# A minibinder against phosphoribosyl-AMP cyclohydrolase

A lone tryptophan stands out in a site otherwise rich in glycine, serine and glutamate. It belongs to our target, phosphoribosyl-AMP cyclohydrolase from a Gammaproteobacteria bacterium.

Target sequence: MLSYLDQINWNTDGLAPVVTQDASSGRVLMQAWINKDALRAAIREKRAIYWSRSRSKLWRKGEESGNVQNLVSVYLDCDNDALCYQVEQAGGAACHTGRESCFFQRLDNESWVTEDLELEIRQPYNAKLKSSNF

Starting 72-residue binder: LTFPEVFFRSQRRRARRRLRLIRRALAAGDPARAARVAARYLRRYRLALRWFEEQMRKGRGTETYEPDDDDQ

All structures and outcomes here are computed predictions, untested by experiment. Each step makes replacements in the current lead, the best design so far. Target residues are labelled as such; all others are the binder's.

## The two helices

Problem: What do p.Ser10Asp, p.Arg14Asn, p.Arg18Ala and p.Arg44Gly do to the starting design?

Solution: Predicted binding is reduced. Neither design docks reliably, so contacts cannot explain why, though glycine generally destabilizes helices.

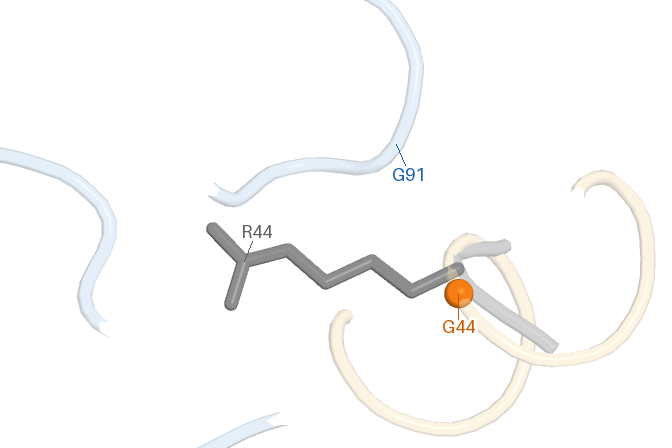
p.Arg44Gly near target Gly91, with the old binder overlaid on the new pose (old side chain gray, new orange, target blue). In every panel, a dashed line is a polar contact in that particular model; the text follows the consensus of the predictions, so the two can differ.

Problem: What about p.Gln11Thr in helix 1 with p.Tyr65Asn in the tail loop?

Solution: The pair is predicted to be harmful. The binder's placement stays uncertain, leaving the cause open.

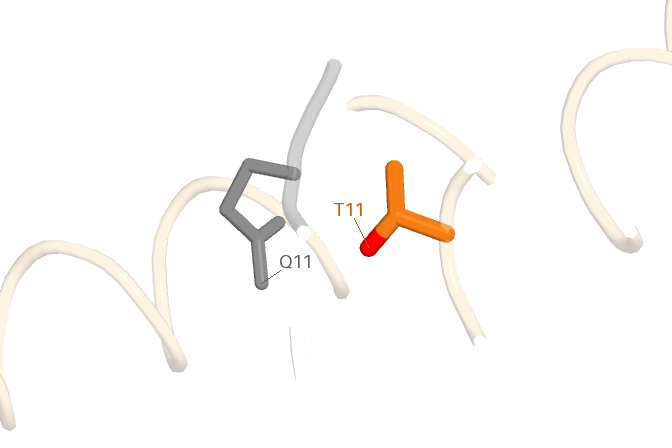
p.Gln11Thr in overlay, with no target residue close enough to draw.

Problem: Suppose the helices' aromatic residues change through p.Phe7Arg, p.Tyr41His, p.Ala48Tyr and p.Trp51Tyr?

Solution: A predicted loss follows, with no dependable interface to interpret.

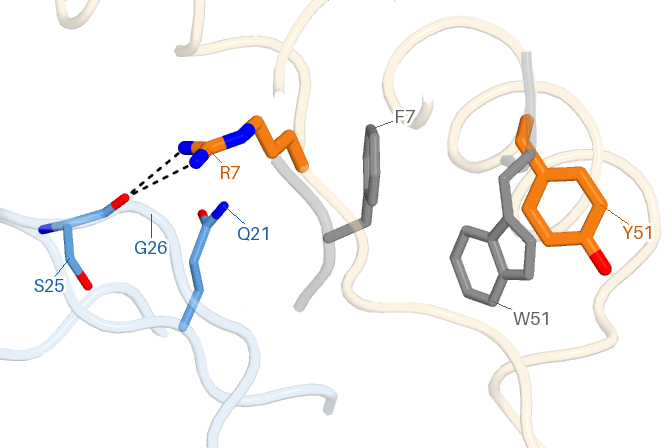
p.Trp51Tyr and p.Phe7Arg in overlay, with target Gln21, Ser25 and Gly26.

Problem: How do p.Leu21Lys, p.Arg24Leu, p.Arg44Met and p.Arg60Leu fare?

Solution: These exchanges of charged and hydrophobic side chains are predicted to be damaging. Docking remains unresolved.

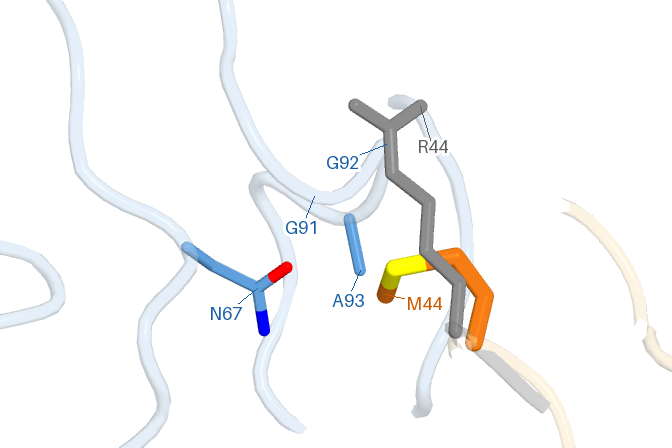
p.Arg44Met in overlay, near target Asn67, Gly91, Gly92 and Ala93.

Problem: What follows from p.Val37Lys, p.Arg44His and p.Leu47His in helix 2, plus p.Tyr65His?

Solution: Predicted binding is reduced, again without trustworthy contacts. The starting design remains the current lead.

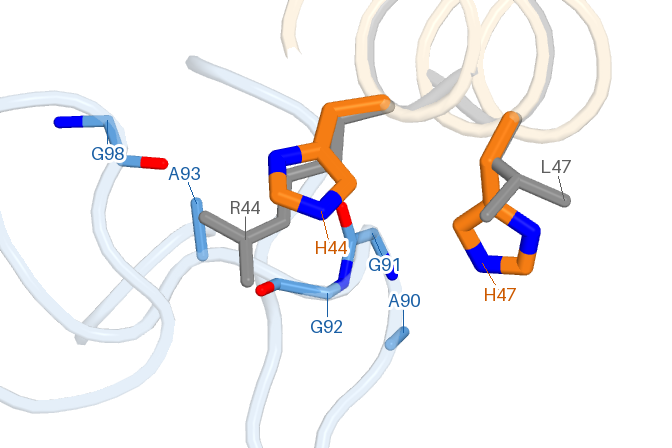
p.Arg44His and p.Leu47His in overlay, near target Ala90, Gly91 and Gly92.

## Around the target's Glu63–Val68 loop

Problem: What happens with p.Ser10Asn in helix 1 and p.Trp51Tyr in helix 2?

Solution: Predicted binding is greatly improved, and both carry forward in the current lead. The binder now has a defined position. Asn10 rests against target Ser65 and hydrogen-bonds to target Asn67. Tyr51 lies against target Arg47, Glu63, Gly66 and Val68, hydrogen-bonding to that glutamate's backbone. An amide plausibly suits this polar loop, and a flat ring can lie close to glycine, but neither replacement earns separate credit.

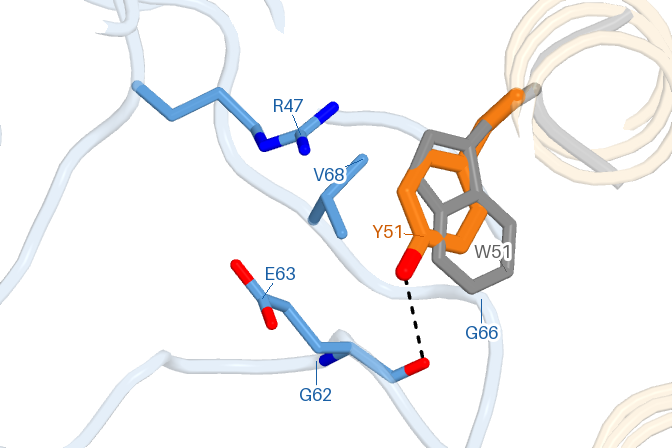
p.Trp51Tyr among target Arg47, Glu63, Gly66 and Val68.

## Helix 2 and the target's acidic patch

Problem: How does helix 2 take p.Arg40Phe, p.Arg44Asn, p.Ala48Ser and p.Tyr51Trp?

Solution: The predicted loss is large, and reliable docking disappears. In the current lead, Arg40 forms a salt bridge with target Glu100, and Arg44 with target Asp22 and Glu100, while Ala48 only grazes the surface. Removing positive charges facing these acids is a likely cause, though the replacements cannot be separated.

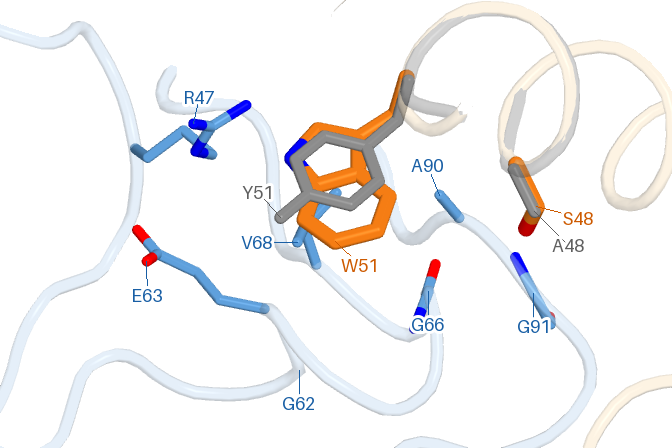
p.Tyr51Trp and p.Ala48Ser overlaid on the earlier pose, near target Glu63, Gly66, Val68 and Ala90.

Problem: And p.Phe7Gln with p.Arg40His?

Solution: Predicted binding is reduced. Phe7's packing against target Ser65 and Gly66 gives way to a glutamine hydrogen bond with the backbone of target Glu64, a residue that Phe3 and Val6 no longer lean on. His40 meets target Ile121 but offers target Glu100 a hydrogen bond in place of a salt bridge. The new bonds may not repay the lost packing and charge pairing.

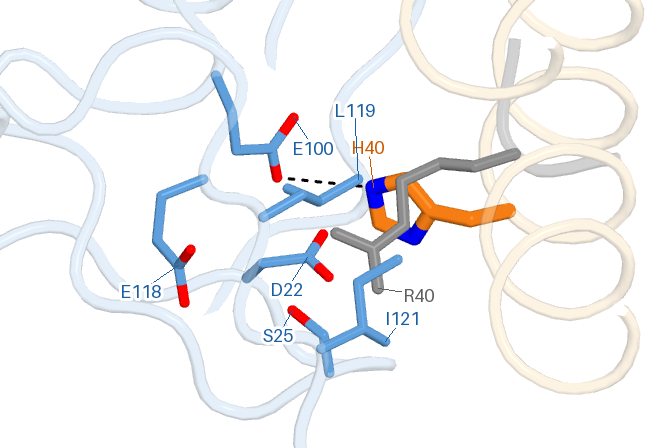
p.Arg40His near target Asp22, Glu100 and Ile121.

## Helix 1 and the tail loop

Problem: What comes of p.Gln11Arg with p.Arg33Gln?

Solution: They are predicted to be harmful. Arg11 keeps glutamine's hydrogen bonds to target Ser65 and Asn67, and position 33 stays peripheral. However, the binder shifts: Arg14 gains a salt bridge with target Glu118, while Asn10 loses its bond to target Asn67 and Arg18 its bond to target Gly92. Preserving local contacts need not preserve the neighbors'.

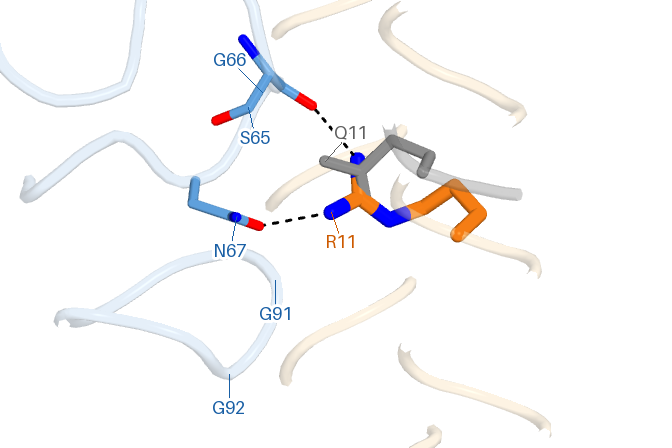
p.Gln11Arg beside target Ser65, Gly66 and Asn67.

Problem: Where do p.Arg24Trp and the tail's p.Asp71Glu leave us?

Solution: With a predicted loss. Both original residues merely brush the target, whereas Trp24 settles against target Glu118 and Ile121, and Glu71 pairs with target Lys61 and hydrogen-bonds to target Ser65. These added contacts do not explain the result.

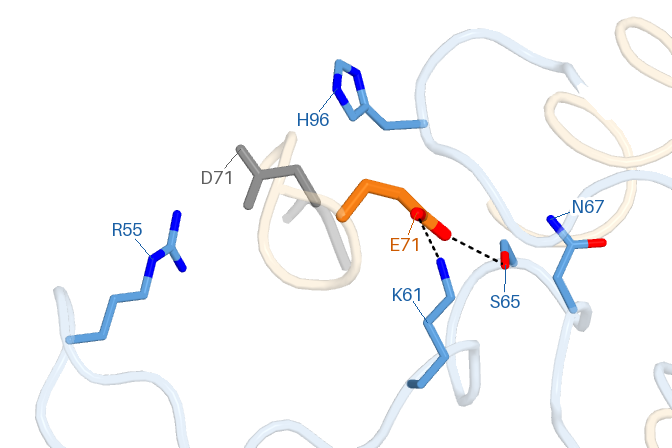
p.Asp71Glu near target Lys61 and Ser65.

Problem: What about p.Phe3Arg and p.Asp71Tyr, at opposite ends of the chain?

Solution: Predicted binding is sharply reduced, and the binder's placement becomes uncertain. In the current lead, Phe3 lies against target Glu64, and Asp71 skims the site's tryptophan, target Trp59. Losing either the ring's packing or the tail's charge could matter.

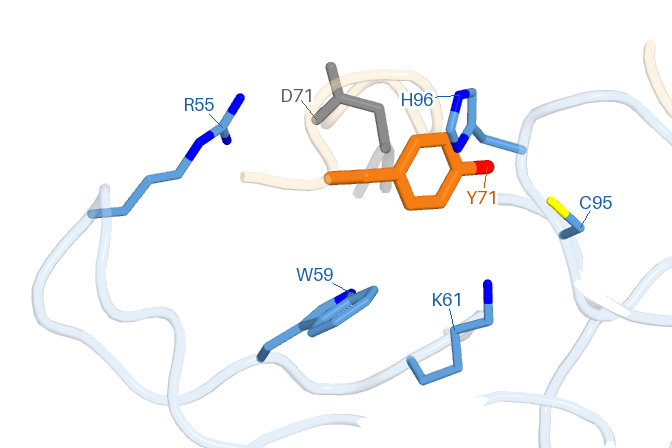
p.Asp71Tyr overlaid on the earlier pose, near target Arg55, Trp59 and Lys61.

## Across the target's glycine-bearing loops

Problem: How do p.Arg13Ser, p.Arg14Asn and p.Arg23Glu in helix 1 fare alongside p.Tyr51Trp?

Solution: The set is predicted to be advantageous and becomes the current lead. Positions 13 and 23 make no lasting target contact before or after. Where Arg14 lies along target Gly92, Ala93 and Gly98, the shorter Asn14 keeps target Gly92 and hydrogen-bonds to target Asn67, linking both loops. Trp51 still covers target Glu63, Gly66 and Val68, without tyrosine's hydrogen bond or its contact with target Arg47. That suggests the ring matters more than the hydroxyl, though the gain belongs to the whole set.

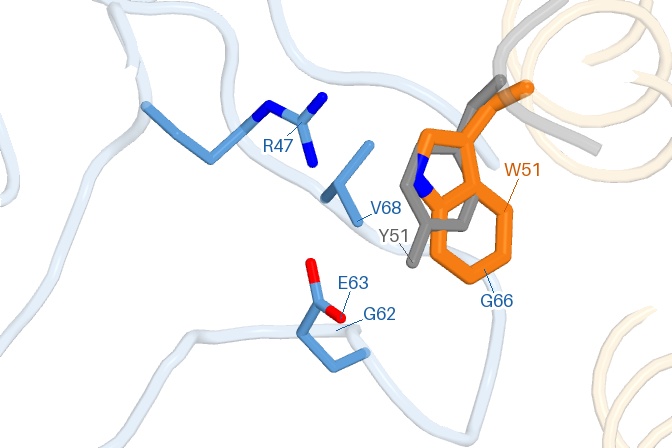
p.Tyr51Trp among target Arg47, Glu63, Gly66 and Val68.

Problem: What do you expect from p.Arg17His with p.Trp51Asn?

Solution: A large predicted loss results. Arg17 pairs with target Glu118 despite lying against the like-charged target Arg99; His17 hardly reaches the surface. Asn51 hydrogen-bonds to target Arg47 but gives up tryptophan's broad packing, and the binder shifts. Both shorter side chains may contribute.

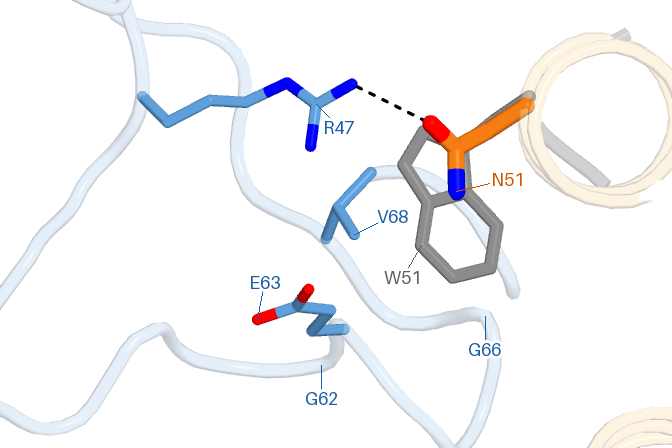
p.Trp51Asn near target Arg47, Glu63, Gly66 and Val68.

Problem: What if two tyrosines go, through p.Tyr45Phe in helix 2 and p.Tyr65Val in the tail?

Solution: Predicted binding is improved, and both join the current lead. Tyr45 sits against target Gly91 and Gly92, whereas Phe45 only grazes the former. Val65 keeps tyrosine's contact with target Glu64. The contacts offer no clear reason for the gain.

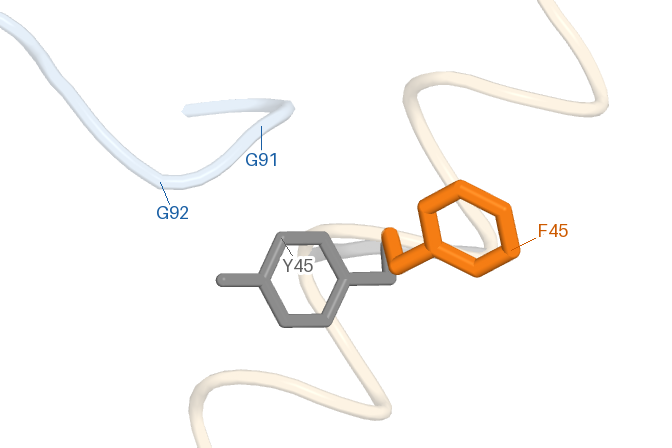
p.Tyr45Phe beside target Gly91 and Gly92.

Problem: How about p.Arg44Thr, p.Trp51Asn, p.Asp70Tyr and p.Asp71Gln?

Solution: Together they are predicted to be damaging. Thr44 retains the backbone hydrogen bond to target Gly91 but lacks arginine's salt bridges with target Asp22 and Glu100. Asn51 trades much of the ring's packing for hydrogen bonds to target Arg47 and Glu63. The tail engages more, with Tyr70 against target His96 and Gln71 against target Arg55 and Trp59, apparently without compensating.

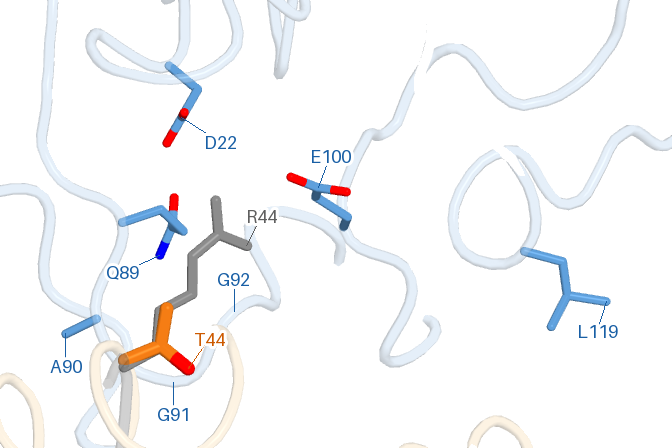
p.Arg44Thr near target Asp22, Gly91 and Glu100.

Problem: What happens when p.Asn10Ser and p.Asn14Arg restore two starting residues?

Solution: Predicted binding is greatly reduced. Ser10 keeps the same target partners as Asn10. Arg14 returns to target Gly92, Ala93 and Gly98 but lacks the bond to target Asn67. Elsewhere, Arg18 loses its packing with target Gly92, and Val37 with target Leu119. The asparagines may seat helix 1 better, although their individual shares are unknown.

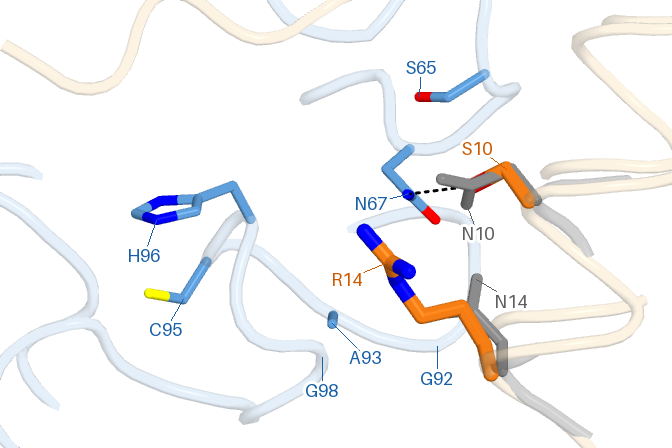
p.Asn14Arg and p.Asn10Ser near target Ser65, Asn67, Gly92 and Gly98.

## The whole interface

The best design overall carries p.Ser10Asn, p.Arg13Ser, p.Arg14Asn, p.Arg23Glu, p.Tyr45Phe and p.Tyr65Val. Its predicted binding is greatly improved over the start, and its modelled interface is well defined.

Final sequence: LTFPEVFFRNQRSNARRRLRLIERALAAGDPARAARVAARYLRRFRLALRWFEEQMRKGRGTETVEPDDDDQ

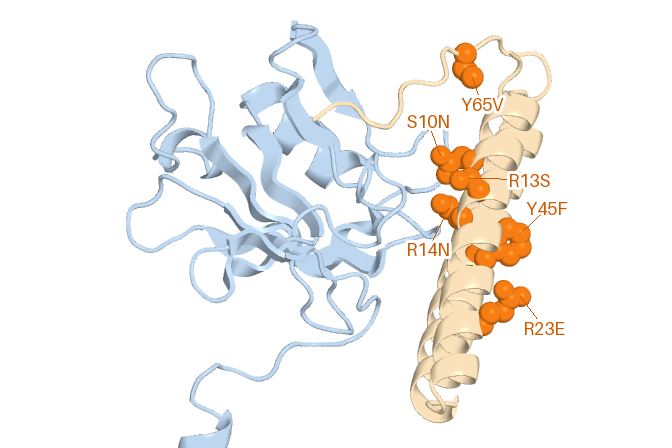
The final complex, target pale blue and binder pale orange, with side chains that differ from the start as orange spheres.

On helix 1, the predictions favor amides at positions 10, 11 and 14, all hydrogen-bonding to target Asn67. Phe3 and Phe7 lie along the same target loop, while Arg17 and Arg18 reach target Asp116 and Glu118. On helix 2, they favor Arg40 and Arg44 facing the acidic patch of target Asp22 and Glu100, and a large aromatic ring at 51 over target Gly66 and Val68.

They argue against removing the charges at 40 and 44, shrinking 51 to asparagine, restoring Ser10 and Arg14 together, or assuming that extra tail contacts help. Because every step combines replacements, these preferences remain inferences from the series as a whole.